User: The target is a 4Fe-4S dicluster domain protein from Malacoplasma, possibly just one domain of it, and the binder is an antibody Fv.

Target: MKTEERLLAVTDQNKCEGCKMCINVCPTNSIRIVNNKSIIDDTCIACGACVNICPKEAIDLKMVITKIDE

Starting Fv: VH: EVQLVESGGGLVQPGGSLRLSCATSGYTYEYYNLHWMRQAPGKGLEWVAGITYAGSYASYADSVKGRFTISVDKSKNTLYLQMNSLRAEDTAVYYCARYNYGRRSRKGPRKMVWGQGTLVTVSS VL: DIQMTQSPSSLSASVGDRVTITCRASQDIYDYLNWYQQKPGKAPKLLIYYASTLQSGVPSRFSGSGSGTDYTLTISSLQPEDFATYYCQQAVKYPTTFGAGTKVEIK

Here is the predicted structure of the unmutated complex.
């Protein structure tokens, strides 16, 4: 199993209230709502649009560890 | 203060290649997008290419896809645009631009910082 | 991509006139709308960002308004130095996109 560090948008589950504005501005459709909270998957391109739009300031770009398919 | 300085423009024949450079200074954030814009003589502003600095995702306007390559050298704080297979319609002033991230409630503006531009002329 | 439809494409006006320029986005852009002024041979100059916030050093005769998909730049009393081309730009969704421009000419 191999891993890599990637910059992705990550939602603070405690701050997010499920308003869905981030979905409307995501150019890669990387965001879905699960249990009234936004979740960003690894197709995110780290453009920052969702960070800018979130009214609760719940989303930041963070370095995360992801699995590499091989 | 963020400053952007383009260079590398010039006269080139159709089918030729040219590499534009954009030196950036005053860099304080890891979370920003870098862009190339252009403006043909007497025409409006057109987005050409963009790259997410930390994520290295590149994207292109359909009119340049497959011919232009955007890249960043973080060690030199320099943005590049490699332009291949140039056509007369690529004649334009090319600008680099930087976009600072911010939260909705932050002070700092959601504004783009522009360079001064460099002219590319593609003609026989 | 978000399409920006700017109107009119050109207008003629006299010094002292009130000028309005409109910009429509193909989807909600949440006030992430910038206005630029450009004179021949010069880079675009930022006038307004976030729909209505005046950039430092820009005269108060310039103002921005609107929300959702419809935005307006207003020059309350046109001055000789305001004859230029004006562009709107959405700054909400990657990649950023521009209106086609409005040329303001002397009558």
């Amino acid at each position: 199993m191999k891993t890599e560090e990637r910059l992705l948008a990550v939602t603070d589950q405690n701050k997010c209230e499920g308003c869905k504005m981030c979905i409307n501005v995501c150019p890669t459709n990387s965001i879905r709502i699960v249990n009234n909270k936004s979740i960003i998957d690894d197709t995110c391109i780290a453009c920052g649009a969702c960070v800018n739009i979130c009214p609760k300031e719940a989303i930041d770009l963070k370095m995360v560890i992801t699995k590499i398919d091989e | 203060e963020v400053q952007l300085v383009e260079s590398g423009g010039g006269l080139v024949q159709p089918g030729g290649s040219l590499r534009l450079s954009c030196a950036t200074s005053g860099y304080t954030y890891e979370y920003y997008n870098l862009h190339w814009m252009r403006q043909a003589p007497g025409k409006g502003l057109e987005w050409v290419a963009g790259i997410t600095y930390a994520g290295s995702y590149a994207s292109y306007a359909d009119s340049v896809k497959g011919r232009f390559t955007i890249s960043v050298d973080k060690s030199k704080n320099t943005l590049y645009l490699q332009m291949n297979s140039l056509r007369a319609e690529d004649t334009a002033v090319y600008y680099c631009a930087r976009y600072n991230y911010g939260r909705r409630s932050r002070k700092g503006p959601r504004k783009m910082v522009w360079g001064q531009g460099t002219l590319v002329t593609v003609s026989s | 991509d978000i399409q920006m439809t700017q109107s009119p494409s050109s207008l003629s006006a006299s010094v002292g006139d009130r000028v309005t320029i409109t910009c429509r986005a193909s989807q909600d852009i949440y006030d992430y709308l910038n206005w630029y002024q450009q004179k021949p041979g010069k880079a675009p100059k930022l006038l307004i960002y976030y729909a209505s916030t005046l950039q430092s050093g820009v005269p108060s005769r310039f103002s921005g308004s609107g929300s959702g998909t419809d935005y307006t730049l207003t020059i309350s009393s046109l001055q000789p130095e305001d004859f230029a081309t004006y562009y709107c730009q959405q700054a909400v969704k990657y990649p950023t996109t521009f209106g086609a421009g409005t040329k303001v000419e002397i009558k």

Where is the site?

Advisor: It centers on the I45–G48 loop and the helix bearing N52 and I53, flanked by M21–P27 and by acidic E57 and D60. Target residues have no prefix, while H: and L: mark the heavy and light chains, each numbered sequentially. Every structure and outcome here is computed, with no binding measured. Each variant is compared with the parent, the best design so far.

User: Tell me plainly whether H:A54S with L:T96D helps or harms binding.

Advisor: It harms predicted binding greatly. Neither original residue, in CDR-H2 and CDR-L3 respectively, holds a steady contact, and the variant has no reliable pose, so contacts don't explain the loss.

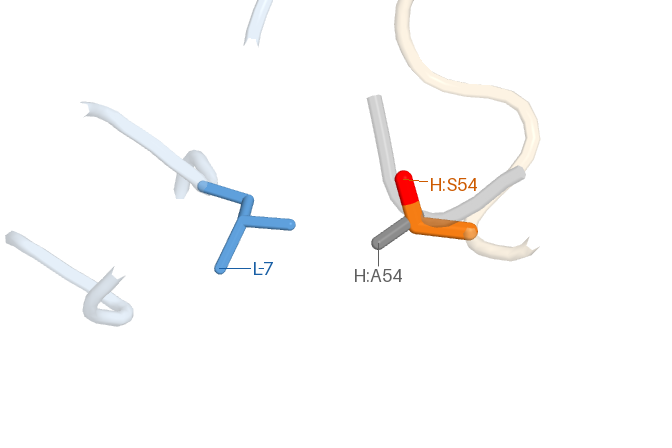
H:A54S near L7, overlaid on the parent's pose, with the old side chain gray, the new orange and target residues blue. Throughout, dashed lines are the polar contacts of just the one model drawn; the text counts only contacts that most of the models share.

User: Does H:A54V with H:R103I make the binder less effective?

Advisor: No, it is predicted to be about equally effective. H:V54 only grazes L7 and M63. In CDR-H3, isoleucine gives up arginine's salt bridges to E57 and D60 but also removes a positive charge near K15, which may compensate. The parent stays.

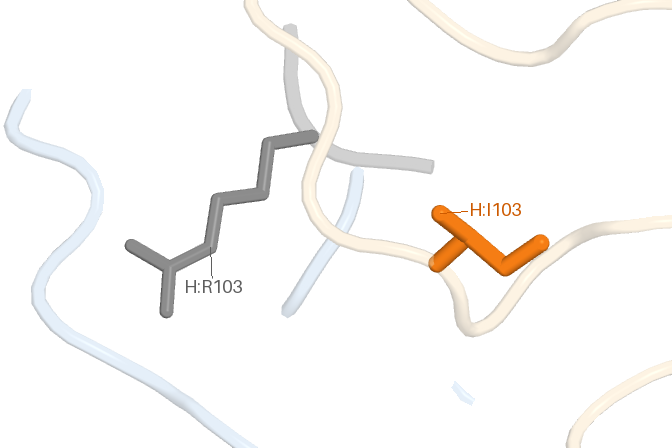
H:R103I, with the parent overlaid on the new pose and no target residue close enough to draw.

User: Classify H:Y101Q with L:Y94H as affinity-enhancing, affinity-reducing or neutral.

Advisor: Strongly affinity-reducing, by prediction. In the parent, H:Y101 rests on C47 and G48, and L:Y94 on I45 and C47. Smaller, more polar replacements probably cover this loop poorly, and no convincing pose emerges. Either could be responsible.

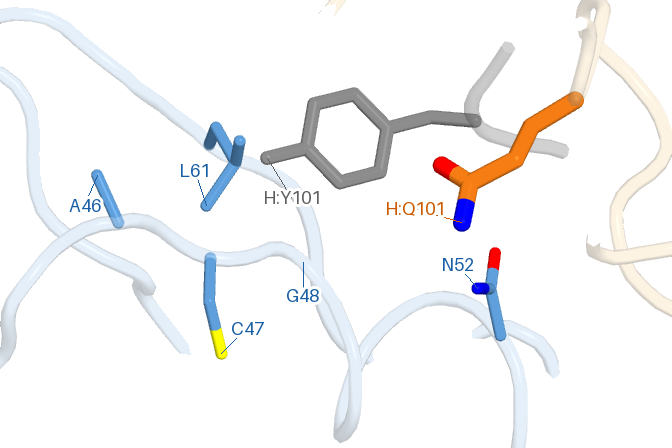
H:Y101Q overlaid on the parent's pose, near C47, G48 and L61.

User: Is H:R103G with L:Y30N stronger or weaker than the parent?

Advisor: Weaker, the model predicts, with an uncertain pose. Glycine cannot form salt bridges, and asparagine is probably too small to replace the CDR-L1 tyrosine, which covers M21, V25 and I53 and hydrogen-bonds to N24. The two effects can't be separated.

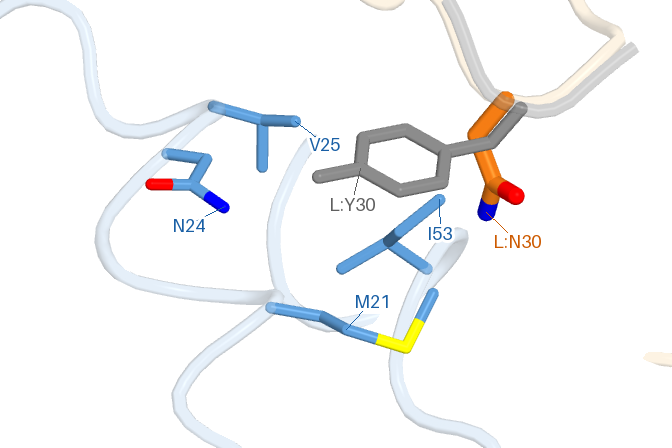
L:Y30N overlaid on the parent's pose, beside M21, N24, V25 and I53.

User: Assume H:Y101F is introduced. Is binding predicted to drop?

Advisor: No, it's predicted to rise. The ring keeps C47 and G48 and adds L61, suggesting that this nonpolar spot suits a ring without a hydroxyl. Nearby, H:Y31 trades packing on L7 for a hydrogen bond to D60. This variant becomes the parent.

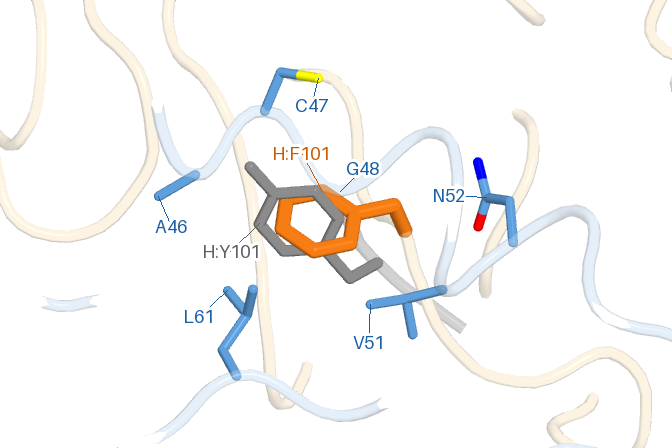
H:Y101F among C47, G48, V51 and L61.

User: Claim: L:Y30K and the parent bind about equally. True or false?

Advisor: False; the variant is expected to bind far worse. It has no dependable pose. A flexible, charged lysine seems a poor substitute for a flat ring over hydrophobic M21, V25 and I53.

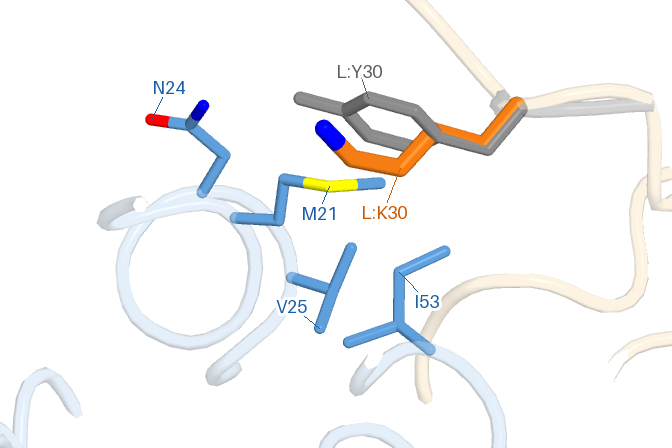
L:Y30K overlaid on the parent's pose, facing M21, N24, V25 and I53.

User: Does H:R103K with L:Y32F help or harm?

Advisor: It helps, in the prediction. Lysine, like arginine, lies against E57, pairs with D60 and sits near K15. In CDR-L1, phenylalanine loses tyrosine's hydrogen bond to the N52 backbone but packs against N52 as well as I53, while H:R110 now bonds to that backbone. Neither substitution can take sole credit, and both carry forward.

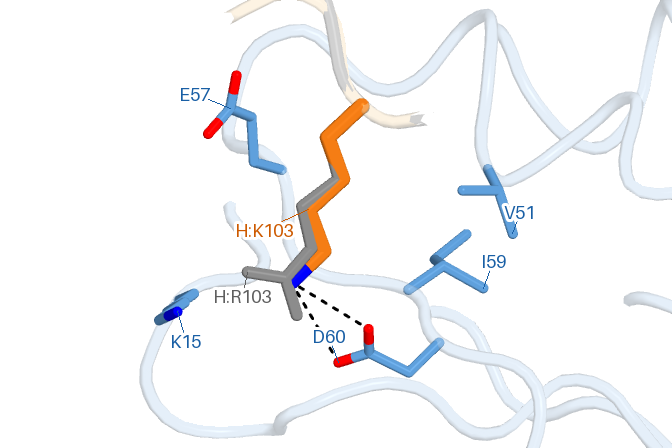
H:R103K near K15, E57 and D60.

User: Does H:N33V leave the binder less effective?

Advisor: Yes, far less effective, as modelled. This CDR-H1 asparagine touches C47 and hydrogen-bonds to its backbone. Valine's side chain cannot make that bond, which may be why no credible pose remains.

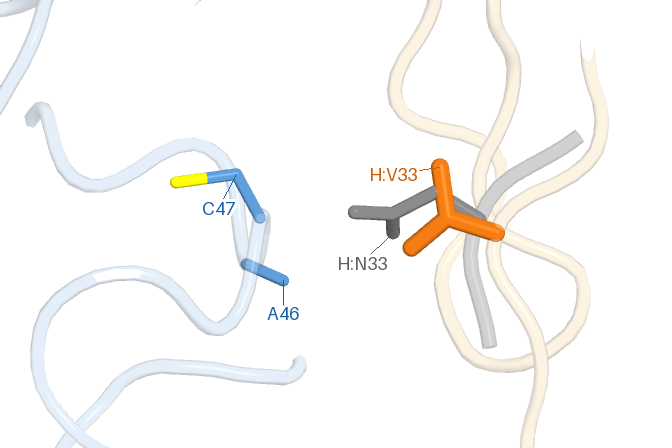
H:N33V overlaid on the parent's pose, beside A46 and C47.

User: How would you classify H:S56G with H:G102A?

Advisor: As affinity-reducing, by computation. H:G56 loses serine's glancing contacts with L7, I45 and A46, while H:A102 keeps the backbone bond to N52. H:T52 slips off I45, and the bonds from H:R104 to E57 and H:R110 to N52 disappear. Adding or removing a glycine changes backbone freedom, so either loop may have shifted.

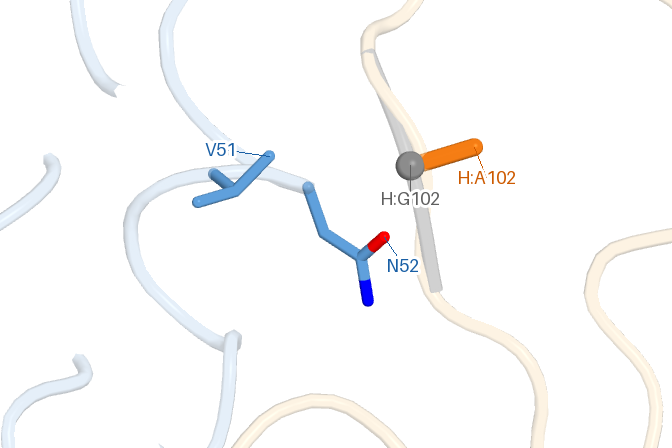
H:G102A next to V51 and N52.

User: Is H:R104S with L:Y94W a stronger or weaker binder?

Advisor: Much weaker, according to the prediction. Serine hydrogen-bonds to E57 but lacks arginine's reach to P55 and the I53 backbone. Tryptophan loses tyrosine's hold on I45 and C47, and H:T52 loses its contacts with I45 and A46. Either substitution could be behind the drop.

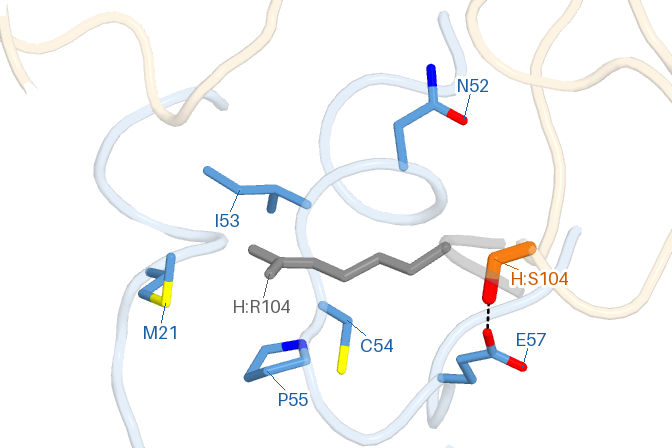
H:R104S from the variant with L:Y94W, near I53, P55 and E57.

User: Suppose H:S56G and H:R104S go in together. Does binding drop?

Advisor: Yes, it's predicted to drop. H:G56 again makes no lasting contact, H:S104 merely brushes E57, and neighboring H:S105 loses its bonds to E57. The long arginine may steady this stretch of CDR-H3, though neither substitution is tested alone.

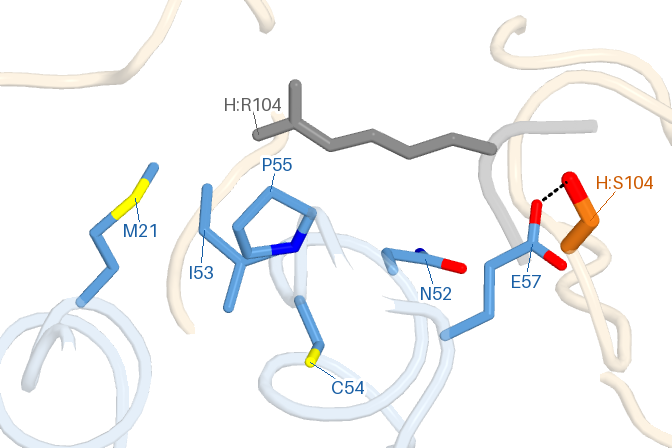
H:R104S from the variant with H:S56G, near I53, P55 and E57.

User: True or false: L:Y94W alone binds about as well as the parent.

Advisor: False; predicted binding is far worse. Tryptophan leaves I45 and only skims P27 and C47, while H:T52 again loses its bond to the I45 backbone. The larger ring apparently fits badly here, which could account for much of the loss when it is paired with H:R104S.

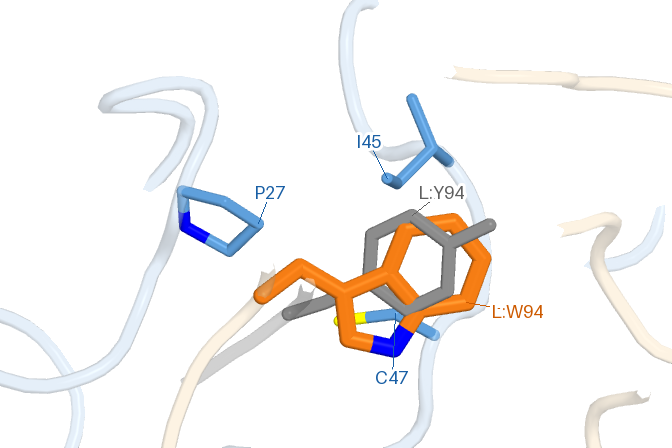
L:Y94W beside P27, I45 and C47.

User: Plainly, does H:Y31R with H:G55Q help or harm?

Advisor: It helps predicted binding. Neither position holds a steady contact in the parent. H:R31 forms a salt bridge with D60, as H:K103 loses its own, and it packs on L61 and bonds to its backbone. In CDR-H2, H:Q55 hydrogen-bonds to R6 and the L7 backbone and lies against R6, L8, I45 and A46. Both long polar side chains reach the target's strands, so both may contribute. This is the new parent.

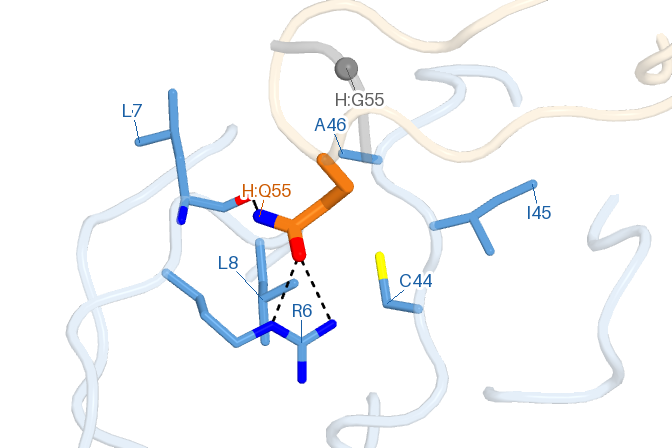
H:G55Q near R6, L7, L8, I45 and A46, with the previous parent overlaid on the new pose.

User: Is the binder less effective with H:R104L and H:S105R?

Advisor: Yes, it is expected to be less effective. H:R105 gains a salt bridge to E57 in place of serine's side-chain hydrogen bond, but H:L104 loses the bonds to I53 and E57 and only grazes P55. H:Q55 also stops packing on R6 and L8. The new charge pair seemingly cannot offset these losses.

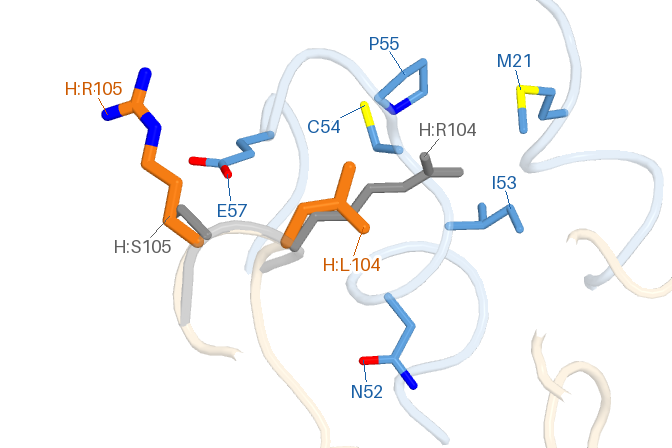
H:R104L and H:S105R near I53, P55 and E57.

User: Is H:Y99Q affinity-enhancing, affinity-reducing or neutral?

Advisor: Affinity-reducing, in the model. This CDR-H3 tyrosine hydrogen-bonds to N52, whereas glutamine, probably too short, makes no stable contact. Packing also lapses between H:R31 and L61, and between H:Q55 and both R6 and L8.

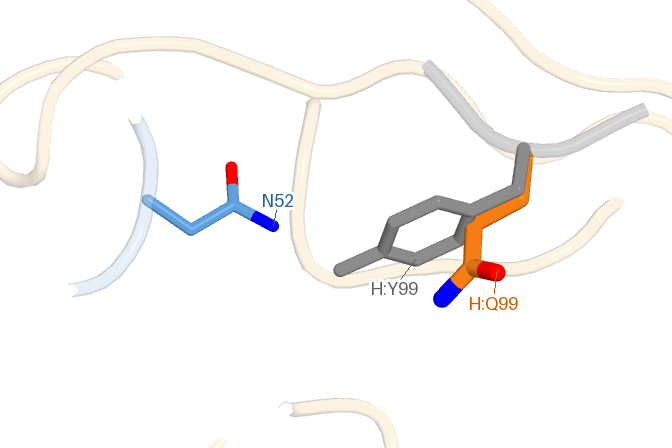
H:Y99Q near N52.

User: Is H:R31Y with H:F101Y stronger or weaker than the parent?

Advisor: Far weaker, as predicted. H:Y31 still touches L61 but loses the backbone bond and the D60 salt bridge, which H:K103 regains. H:Y101 shifts from C47, V51 and L61 toward A49 and N52. H:Q55 remains but no longer packs on R6 and L8, suggesting that its fit depends on the rest of the interface. The parent stays.

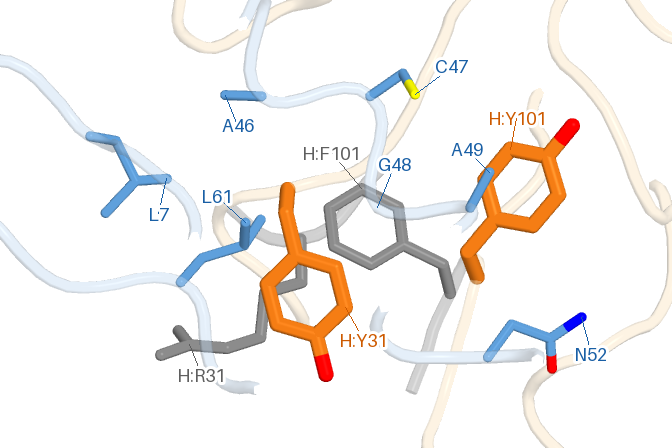
H:F101Y and H:R31Y near L7, C47, G48, N52 and L61.

User: Which design comes out best overall?

Advisor: The one carrying H:Y31R, H:G55Q, H:Y101F, H:R103K and L:Y32F. It has a confidently modelled interface and is predicted to bind far better than the start.

Final Fv: VH: EVQLVESGGGLVQPGGSLRLSCATSGYTYERYNLHWMRQAPGKGLEWVAGITYAQSYASYADSVKGRFTISVDKSKNTLYLQMNSLRAEDTAVYYCARYNFGKRSRKGPRKMVWGQGTLVTVSS VL: DIQMTQSPSSLSASVGDRVTITCRASQDIYDFLNWYQQKPGKAPKLLIYYASTLQSGVPSRFSGSGSGTDYTLTISSLQPEDFATYYCQQAVKYPTTFGAGTKVEIK

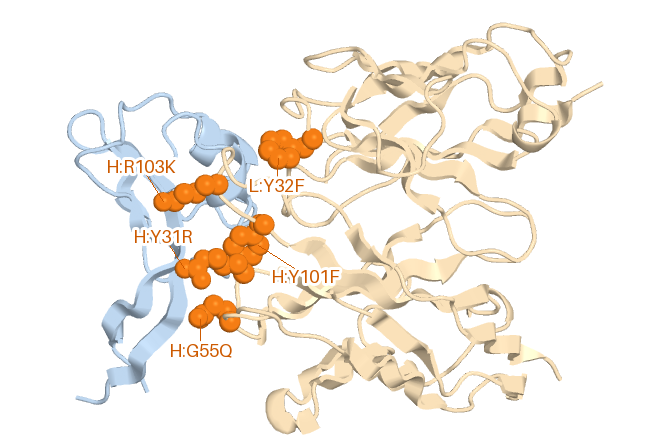
The final complex, with the target pale blue, the binder pale orange and the substituted side chains as orange spheres.

User: What does this target want from a binder?

Advisor: The predictions favor a close fit around the I45–G48 loop: phenylalanine at H:101, tyrosine at L:94, and backbone hydrogen bonds from H:N33 and H:T52. They also favor tyrosine at L:30 over the M21, V25 and I53 patch, and at H:99 to reach N52.

With less certainty, since these change only in pairs, they favor arginine at H:31 for D60, glutamine at H:55 for R6–L8, arginine at H:104 for I53 and P55, and phenylalanine at L:32 against N52 and I53. H:103 appears more tolerant, with lysine in the best design.

They disfavor charged or smaller polar replacements for the contacting rings, tryptophan at L:94, and valine in place of the hydrogen-bonding asparagine at H:33.